# A nanobody against a Verrucomicrobiota acylphosphatase

The binder covers the edge of a β-sheet and the helix beside it on an acylphosphatase from Verrucomicrobiota. The edge strand offers exposed backbone, valines, an aspartate and a tryptophan, while the helix contributes glutamine, alanine, leucine and arginine. All structures and binding effects described here are computed, and however reasonable they look, none has been measured.

Target sequence: MKKRLRAIYSGRVQGVGFRATVARLARHFPLEGAIWNRRDGRVELVVEGEQSAIAGLLDAIRDTHLAPWIDSVDVLWEEPTNQLRGFSISWEEDLHSGC

Starting nanobody (VHH): QVQLVESGGGLVQAGGSLRLSCAASGRTSSLLAQGWFRQAQGKEREFVATILIRLKMRYYTNSVKGRFTISRDDATNTVYLQMNSLKPEDTAIYYCAAGDYDNLETAEEESEYDYWGQGTQVTVSS

Predicted structure:
Amino acid sequence: MKKRLRAIYSGRVQGVGFRATVARLARHFPLEGAIWNRRDGRVELVVEGEQSAIAGLLDAIRDTHLAPWIDSVDVLWEEPTNQLRGFSISWEEDLHSGC
Amino acid sequence: QVQLVESGGGLVQAGGSLRLSCAASGRTSSLLAQGWFRQAQGKEREFVATILIRLKMRYYTNSVKGRFTISRDDATNTVYLQMNSLKPEDTAIYYCAAGDYDNLETAEEESEYDYWGQGTQVTVSS
């Protein structure tokens, strides 16, 4: 069953290649999603796919060299939009679109 | 064995704030999840928020997103629920819960939590 997860990463997560690392990891999972920097210094990730694939991506992120820089992750499950295509890194001006 | 004691409940007007505390005592070193459920009169108990301690994840139900914040003081094994922008529908008995299990896929399920407090009443008037 297709699920949607929103995760907001806190810590030393901007300017360290975090978004690029997550995007590279995401290619190994049957997921669609987007990741972007927030103006408050956090990084926001949305993904859609099977729940086990989403959990797999979160585990993979935790296994990277960046894991020590993650202080916490705020997560919630949402209703799938089915509007995500591929996996992208969004520019900051795209944040108002909610994707 | 773990004991949980909630505090911080009370009566507040809509739009107001409350902060709940849940102190854990006993054999707390094995805890992997500590969080909150609530039960309104005549309804089933529902998940509100939890911290998955080892995973560093703070997980929330959708109806409290952006209004409630869960946090934990590791030194005192105390979990807090900061409740802002309260609505009458937030009126419920709030229960602290803790468990030895940290699976994100099942974090909303009551069966994942072995220890429960006695509850604290939160009443939000319009």

Numbering runs sequentially along each chain and follows no antibody scheme. At the start, the binder's CDR2 pairs with the target strand at V73 and V75, and its CDR3 touches target Q51 and W77. Substitutions are always in the binder. Each mutant is built from and compared with the template, meaning the best design so far.

## CDR2 and CDR3 on the edge strand

Y59K+L104Y is predicted to be very harmful. In the template, CDR2 residue Y59 lies across target V75, L76 and W77 and hydrogen-bonds to W77, which L104 in CDR3 also touches. The mutant has no reliable bound position. A new charge beside this nonpolar patch or a bulky ring at 104 could be responsible.

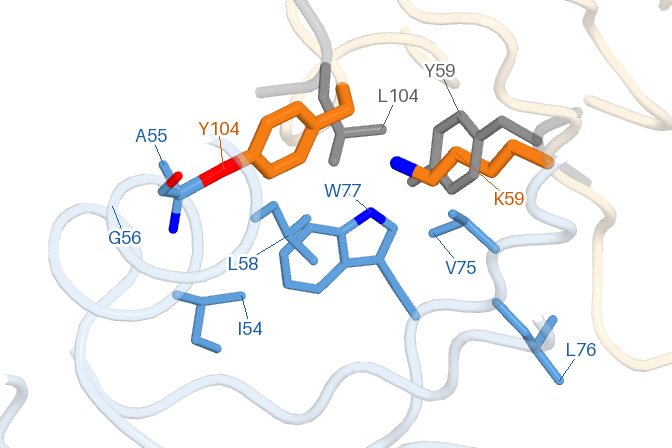
L104Y and Y59K near target L58, V75 and W77, with old side chains in gray, new ones in orange and target residues in blue. The close-ups each come from a single predicted structure, whose polar contacts are dashed; a bond that most other predictions lack is treated as absent in the text.

With R58N+E105Q, the modelled interaction gets stronger, and this mutant becomes the template. Binder N58 keeps the arginine's backbone pairing with target V73 and V75 and its contact with D74, to which it adds a hydrogen bond. Q105 still rests against target Q51 and now hydrogen-bonds to it through backbone, while binder M57 gains contact with V73. A short amide may suit the aspartate well, but either substitution could account for the gain.

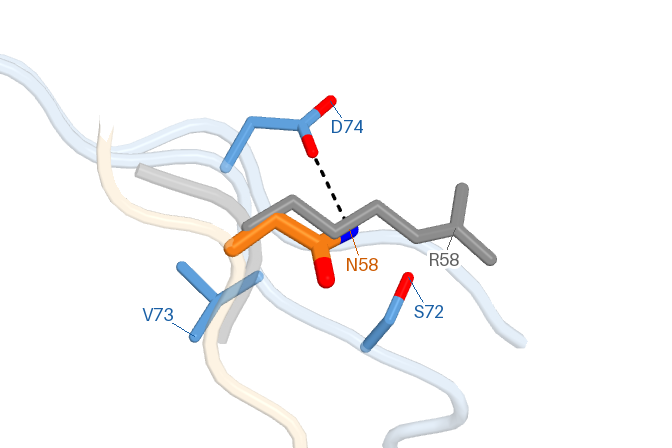
R58N beside target S72, V73 and D74.

L55D+L104M is predicted to do severe harm. The original leucines lean on target R62 and W77, respectively, and without them the binder cannot be placed with any certainty. Aspartate might seem a natural partner for arginine, but it gives up leucine's nonpolar surface. The more flexible methionine at 104 may share the blame.

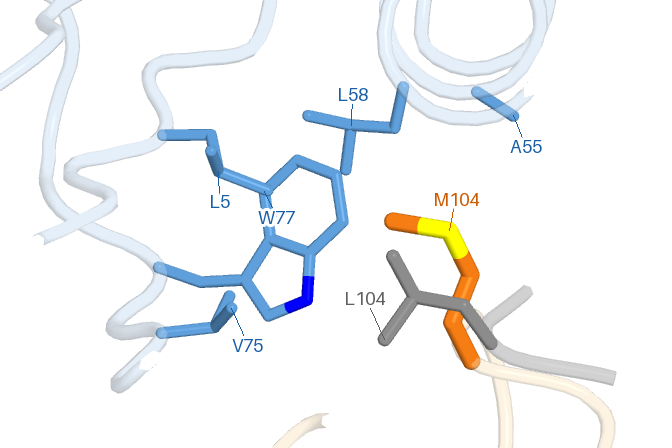
L104M among target L5, A55, L58, V75 and W77.

## Between the strand and the helix

M57W makes the modelled interaction much weaker. Binder M57, in CDR2, sits between target L58 on the helix and V73 on the strand. The tryptophan mutant finds no convincing pose, which suggests that its rigid double ring is too large for a space that a flexible methionine can enter.

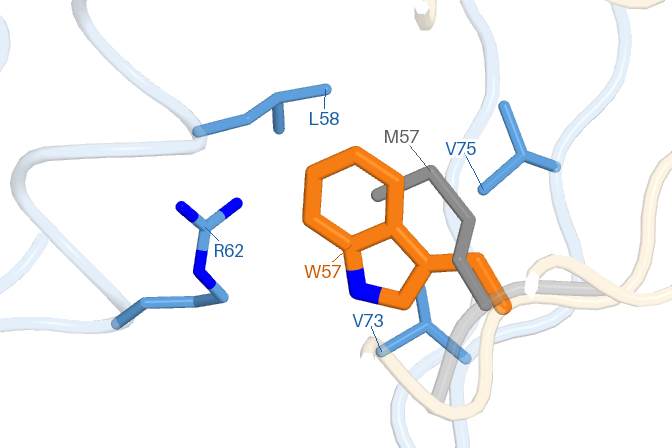
M57W near target L58, R62, V73 and V75.

K56I is also predicted to be harmful, though less so. The backbone hydrogen bond from binder position 56 to target V73 survives, but neighboring M57 loses its contact with that valine. A β-branched side chain may shift this stretch of CDR2, so even a residue that binds through its backbone is not necessarily free to change.

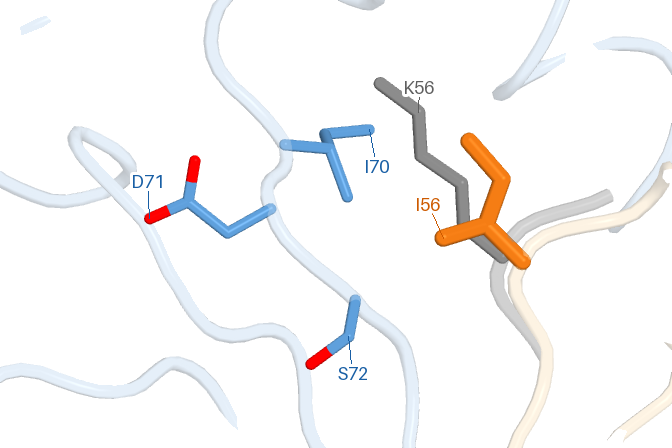
K56I alongside target I70, D71 and S72.

The modelled interaction gets weaker with L55A+L104T. Binder A55 only grazes target R62, which the leucine lay against. T104 loses W77 and merely brushes target A55, D59 and R62, and the salt bridge from framework K65 to target E78 disappears. Both replacements are smaller than leucine and probably leave the interface underfilled.

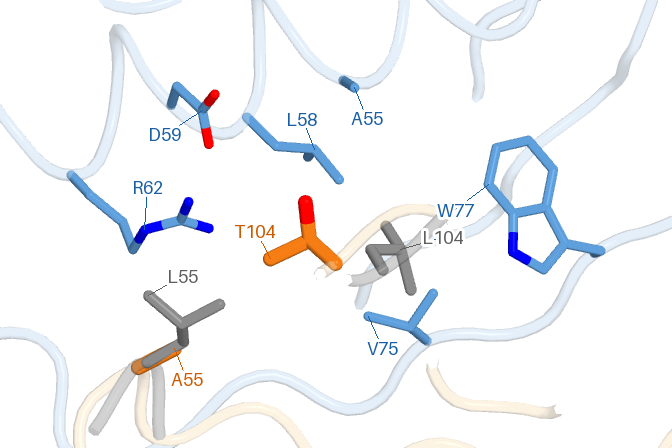
L104T and L55A with target A55, L58, D59, R62, V75 and W77.

For M57P, the predicted harm is large. The methionine's contacts with target L58 and V73 give way to a complex with no dependable arrangement. Proline has little reach and restricts the backbone, so it likely both empties the space and distorts the strand pairing on either side.

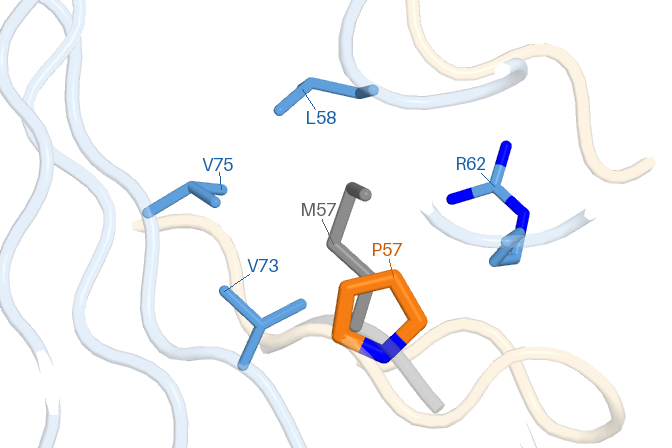
M57P, laid onto the template's pose, near target L58, R62, V73 and V75.

## Around target W77 and D74

Q105L+E112Q, both in CDR3, is predicted to be very helpful and becomes the template. Binder position 105 gives up its hydrogen bond to target Q51, but the leucine still touches Q51 and also reaches A55 and W77. Position 112 has no lasting target contact before or after. Nonpolar packing between the helix and the tryptophan is the likeliest explanation, although removing the charge at 112 may contribute.

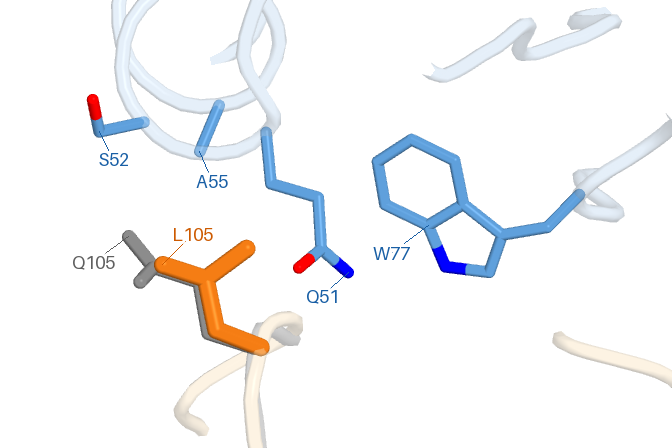
Q105L among target Q51, S52, A55 and W77.

N58L+E108K leaves the modelled interaction far weaker. The binder's new leucine keeps the backbone pairing and touches target S72 and D74, but cannot hydrogen-bond to the aspartate. In CDR3, E108 only skims target W77, and K108 makes no consistent contact. Binder M57 moves from target V73 to L58, Y59 loses L76 and Y60 loses D74, although L104 gains V75. The lost hydrogen bond, the charge reversal or both may unsettle the fit.

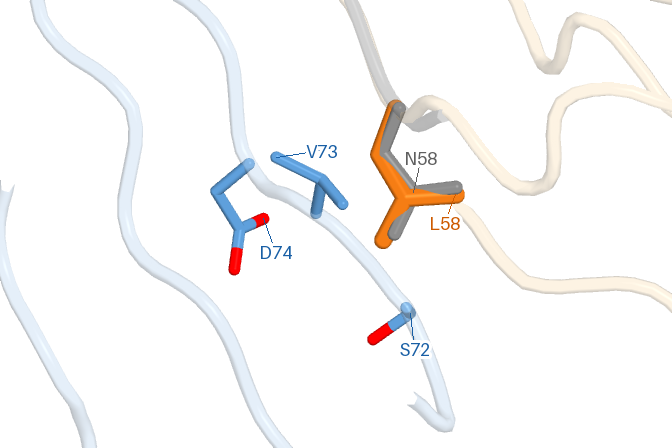
N58L beside target S72, V73 and D74.

Y59N is predicted to help, and it is carried into the template. The binder's tyrosine spans target V75, L76 and W77, with a hydrogen bond to W77, whereas the asparagine touches only V75. These contacts do not explain the gain. Whatever its cause, the large ring is dispensable in this template.

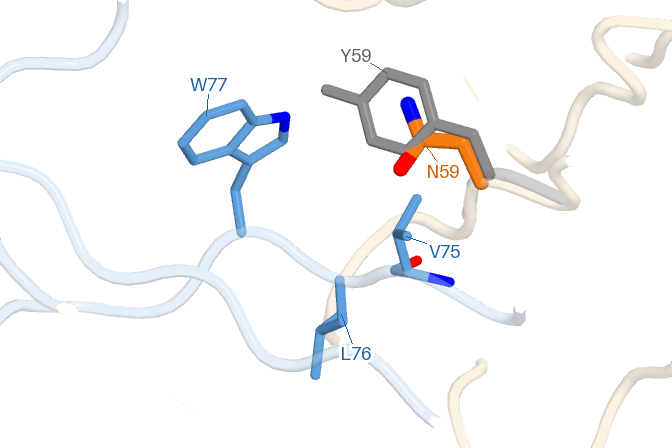
Y59N next to target V75, L76 and W77.

M57F+N59I is predicted to be harmless but no real help, so the template stays. Binder M57 by now touches target V73 and V75, and phenylalanine keeps these while adding L58. I59 rests on V75 just as the asparagine does. Position 57 can therefore apparently hold a single ring, although opposing effects of the two substitutions could be cancelling out.

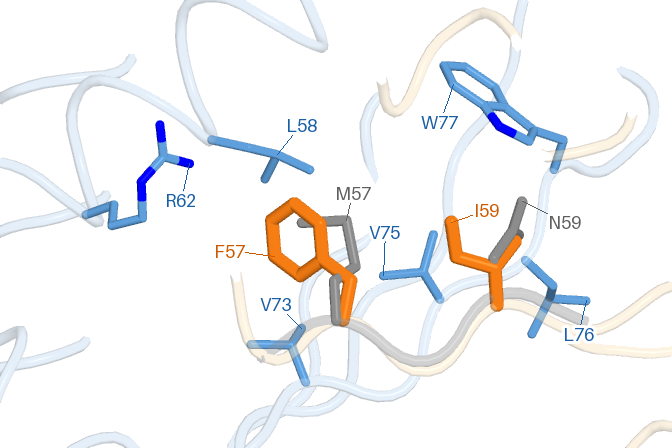
M57F and N59I with target L58, R62 and V73, and the strand from V75 to W77.

With N58S+E108Y, the modelled interaction weakens sharply. Binder S58 retains the backbone pairing but neither touches target D74 nor hydrogen-bonds to it, and Y108 loses the glutamate's faint contact with W77. Binder M57 slips off target V73 and V75 toward L58. Serine may be too short to stand in for asparagine, but as with the leucine mutant, the accompanying change at 108 prevents a clean attribution.

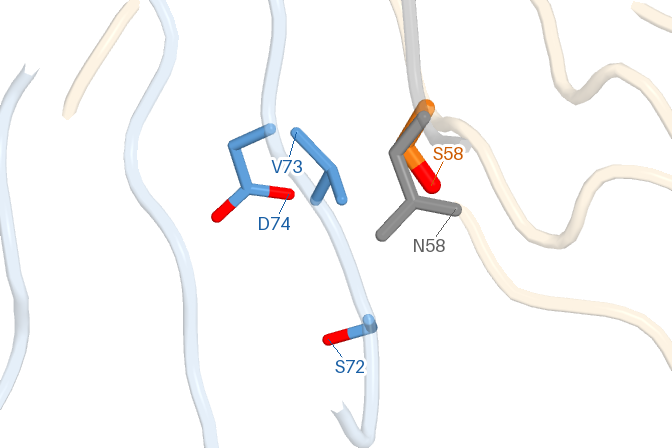
N58S beside target S72, V73 and D74.

## The helix face and its borders

L55M+E108D is predicted to be harmful. Binder M55 lies against target R62 as the leucine does, and the shorter D108 no longer grazes W77. Such small contact changes leave the result largely unexplained, and either conservative substitution could carry the cost.

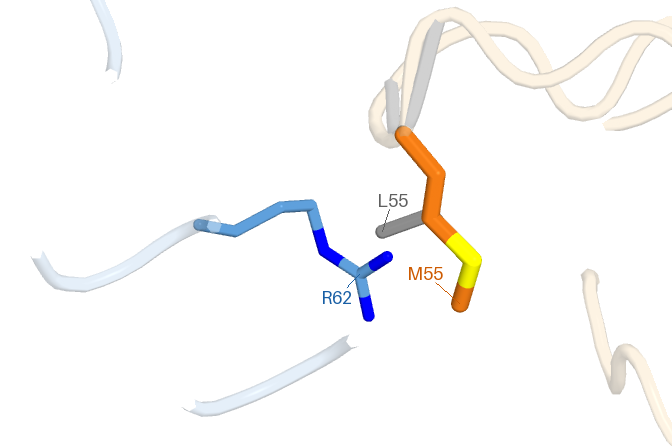
L55M against target R62.

A large drop in the modelled interaction follows L55R+L105P. Binder R55 trades contact with target R62 for a salt bridge to D59. P105 still meets target Q51 and A55 but no longer reaches W77. The salt bridge does not rescue the pair, perhaps because proline reshapes CDR3 and leaves the tryptophan less covered, or because R55 brings a positive charge near R62.

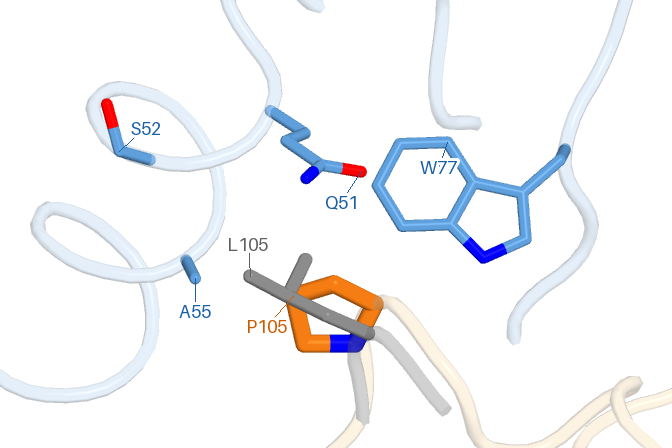
L105P with target Q51, S52, A55 and W77.

K56T+M57Y is predicted to be highly damaging. In the template, binder K56 bonds to the backbone of target V73 and M57 covers V73 and V75, but the mutant yields no trustworthy pose. Threonine is β-branched like the isoleucine tried at 56, and tyrosine adds a hydroxyl to the ring that seemed acceptable at 57. Either feature might disrupt this part of CDR2.

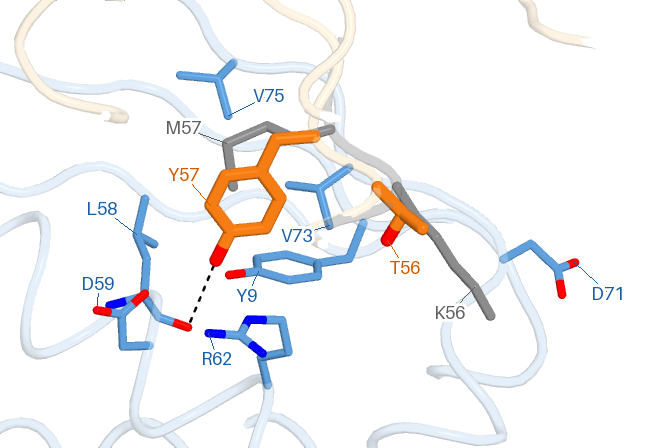
M57Y and K56T near target L58, R62, D71, V73 and V75.

N59G+L105Y makes the modelled interaction much weaker. Binder G59 has only fleeting contact with target V75 and W77, where asparagine sat against V75. Y105 keeps target Q51 and W77 but swaps A55 for L5 and I54. Binder F47 gains target W77 and L104 gains L5, while M57 shifts from V73 to L58 and N58 loses its packing against D74. The larger ring may displace the binder, or glycine may loosen CDR2, and the new contacts do not compensate.

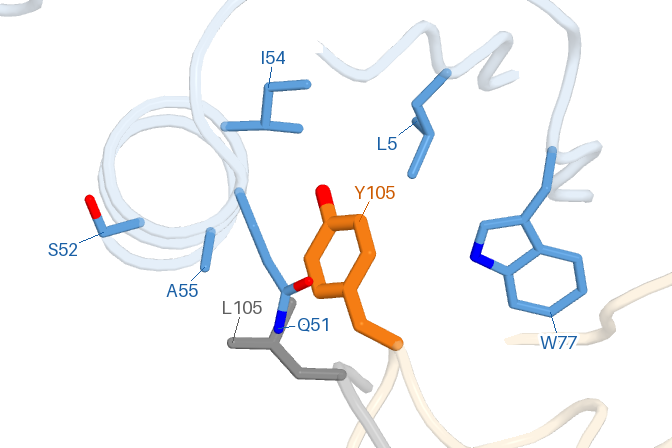
L105Y among target L5, Q51, S52, I54, A55 and W77.

## What the target asks of a binder

The best design is the template reached with Y59N, which differs from the start by R58N+Y59N+E105L+E112Q. Its modelled interaction is much stronger than the starting design's, and its pose is predicted with confidence.

Final sequence: QVQLVESGGGLVQAGGSLRLSCAASGRTSSLLAQGWFRQAQGKEREFVATILIRLKMNNYTNSVKGRFTISRDDATNTVYLQMNSLKPEDTAIYYCAAGDYDNLLTAEEESQYDYWGQGTQVTVSS

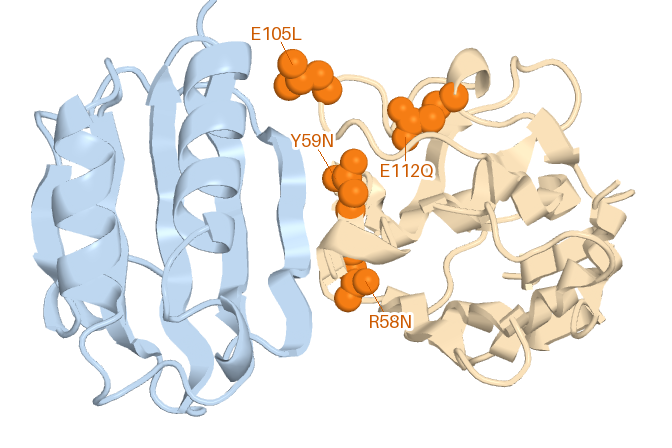
The whole final complex, with the target in pale blue, the binder in pale orange and side chains that differ from the start as orange spheres.

The predictions favor a binder that extends the target's sheet, with the backbones of K56, N58 and Y60 pairing with target V73 and V75. Asparagine is the preferred residue at binder 58, where it hydrogen-bonds to target D74. Position 57 suits a medium-sized nonpolar side chain over the valines, either methionine or possibly phenylalanine. At 59, a compact residue touching V75 is enough, and asparagine does better than tyrosine.

Around this strand, the predictions favor leucines: binder L55 against target R62, L104 against W77, and L105 bridging Q51, A55 and W77. Every mutant that replaces one of these leucines or binder E108 fares worse, though always with a second substitution present.

The clearest things to avoid are tryptophan or proline at binder 57 and isoleucine at 56, each predicted to be harmful alone. Paired substitutions also argue against charge at 55, lysine or glycine at 59, and tyrosine or proline at 105. Overall, the predictions reward well-paired backbone flanked by snug side chains of moderate size, and extra contacts alone do not make a better design.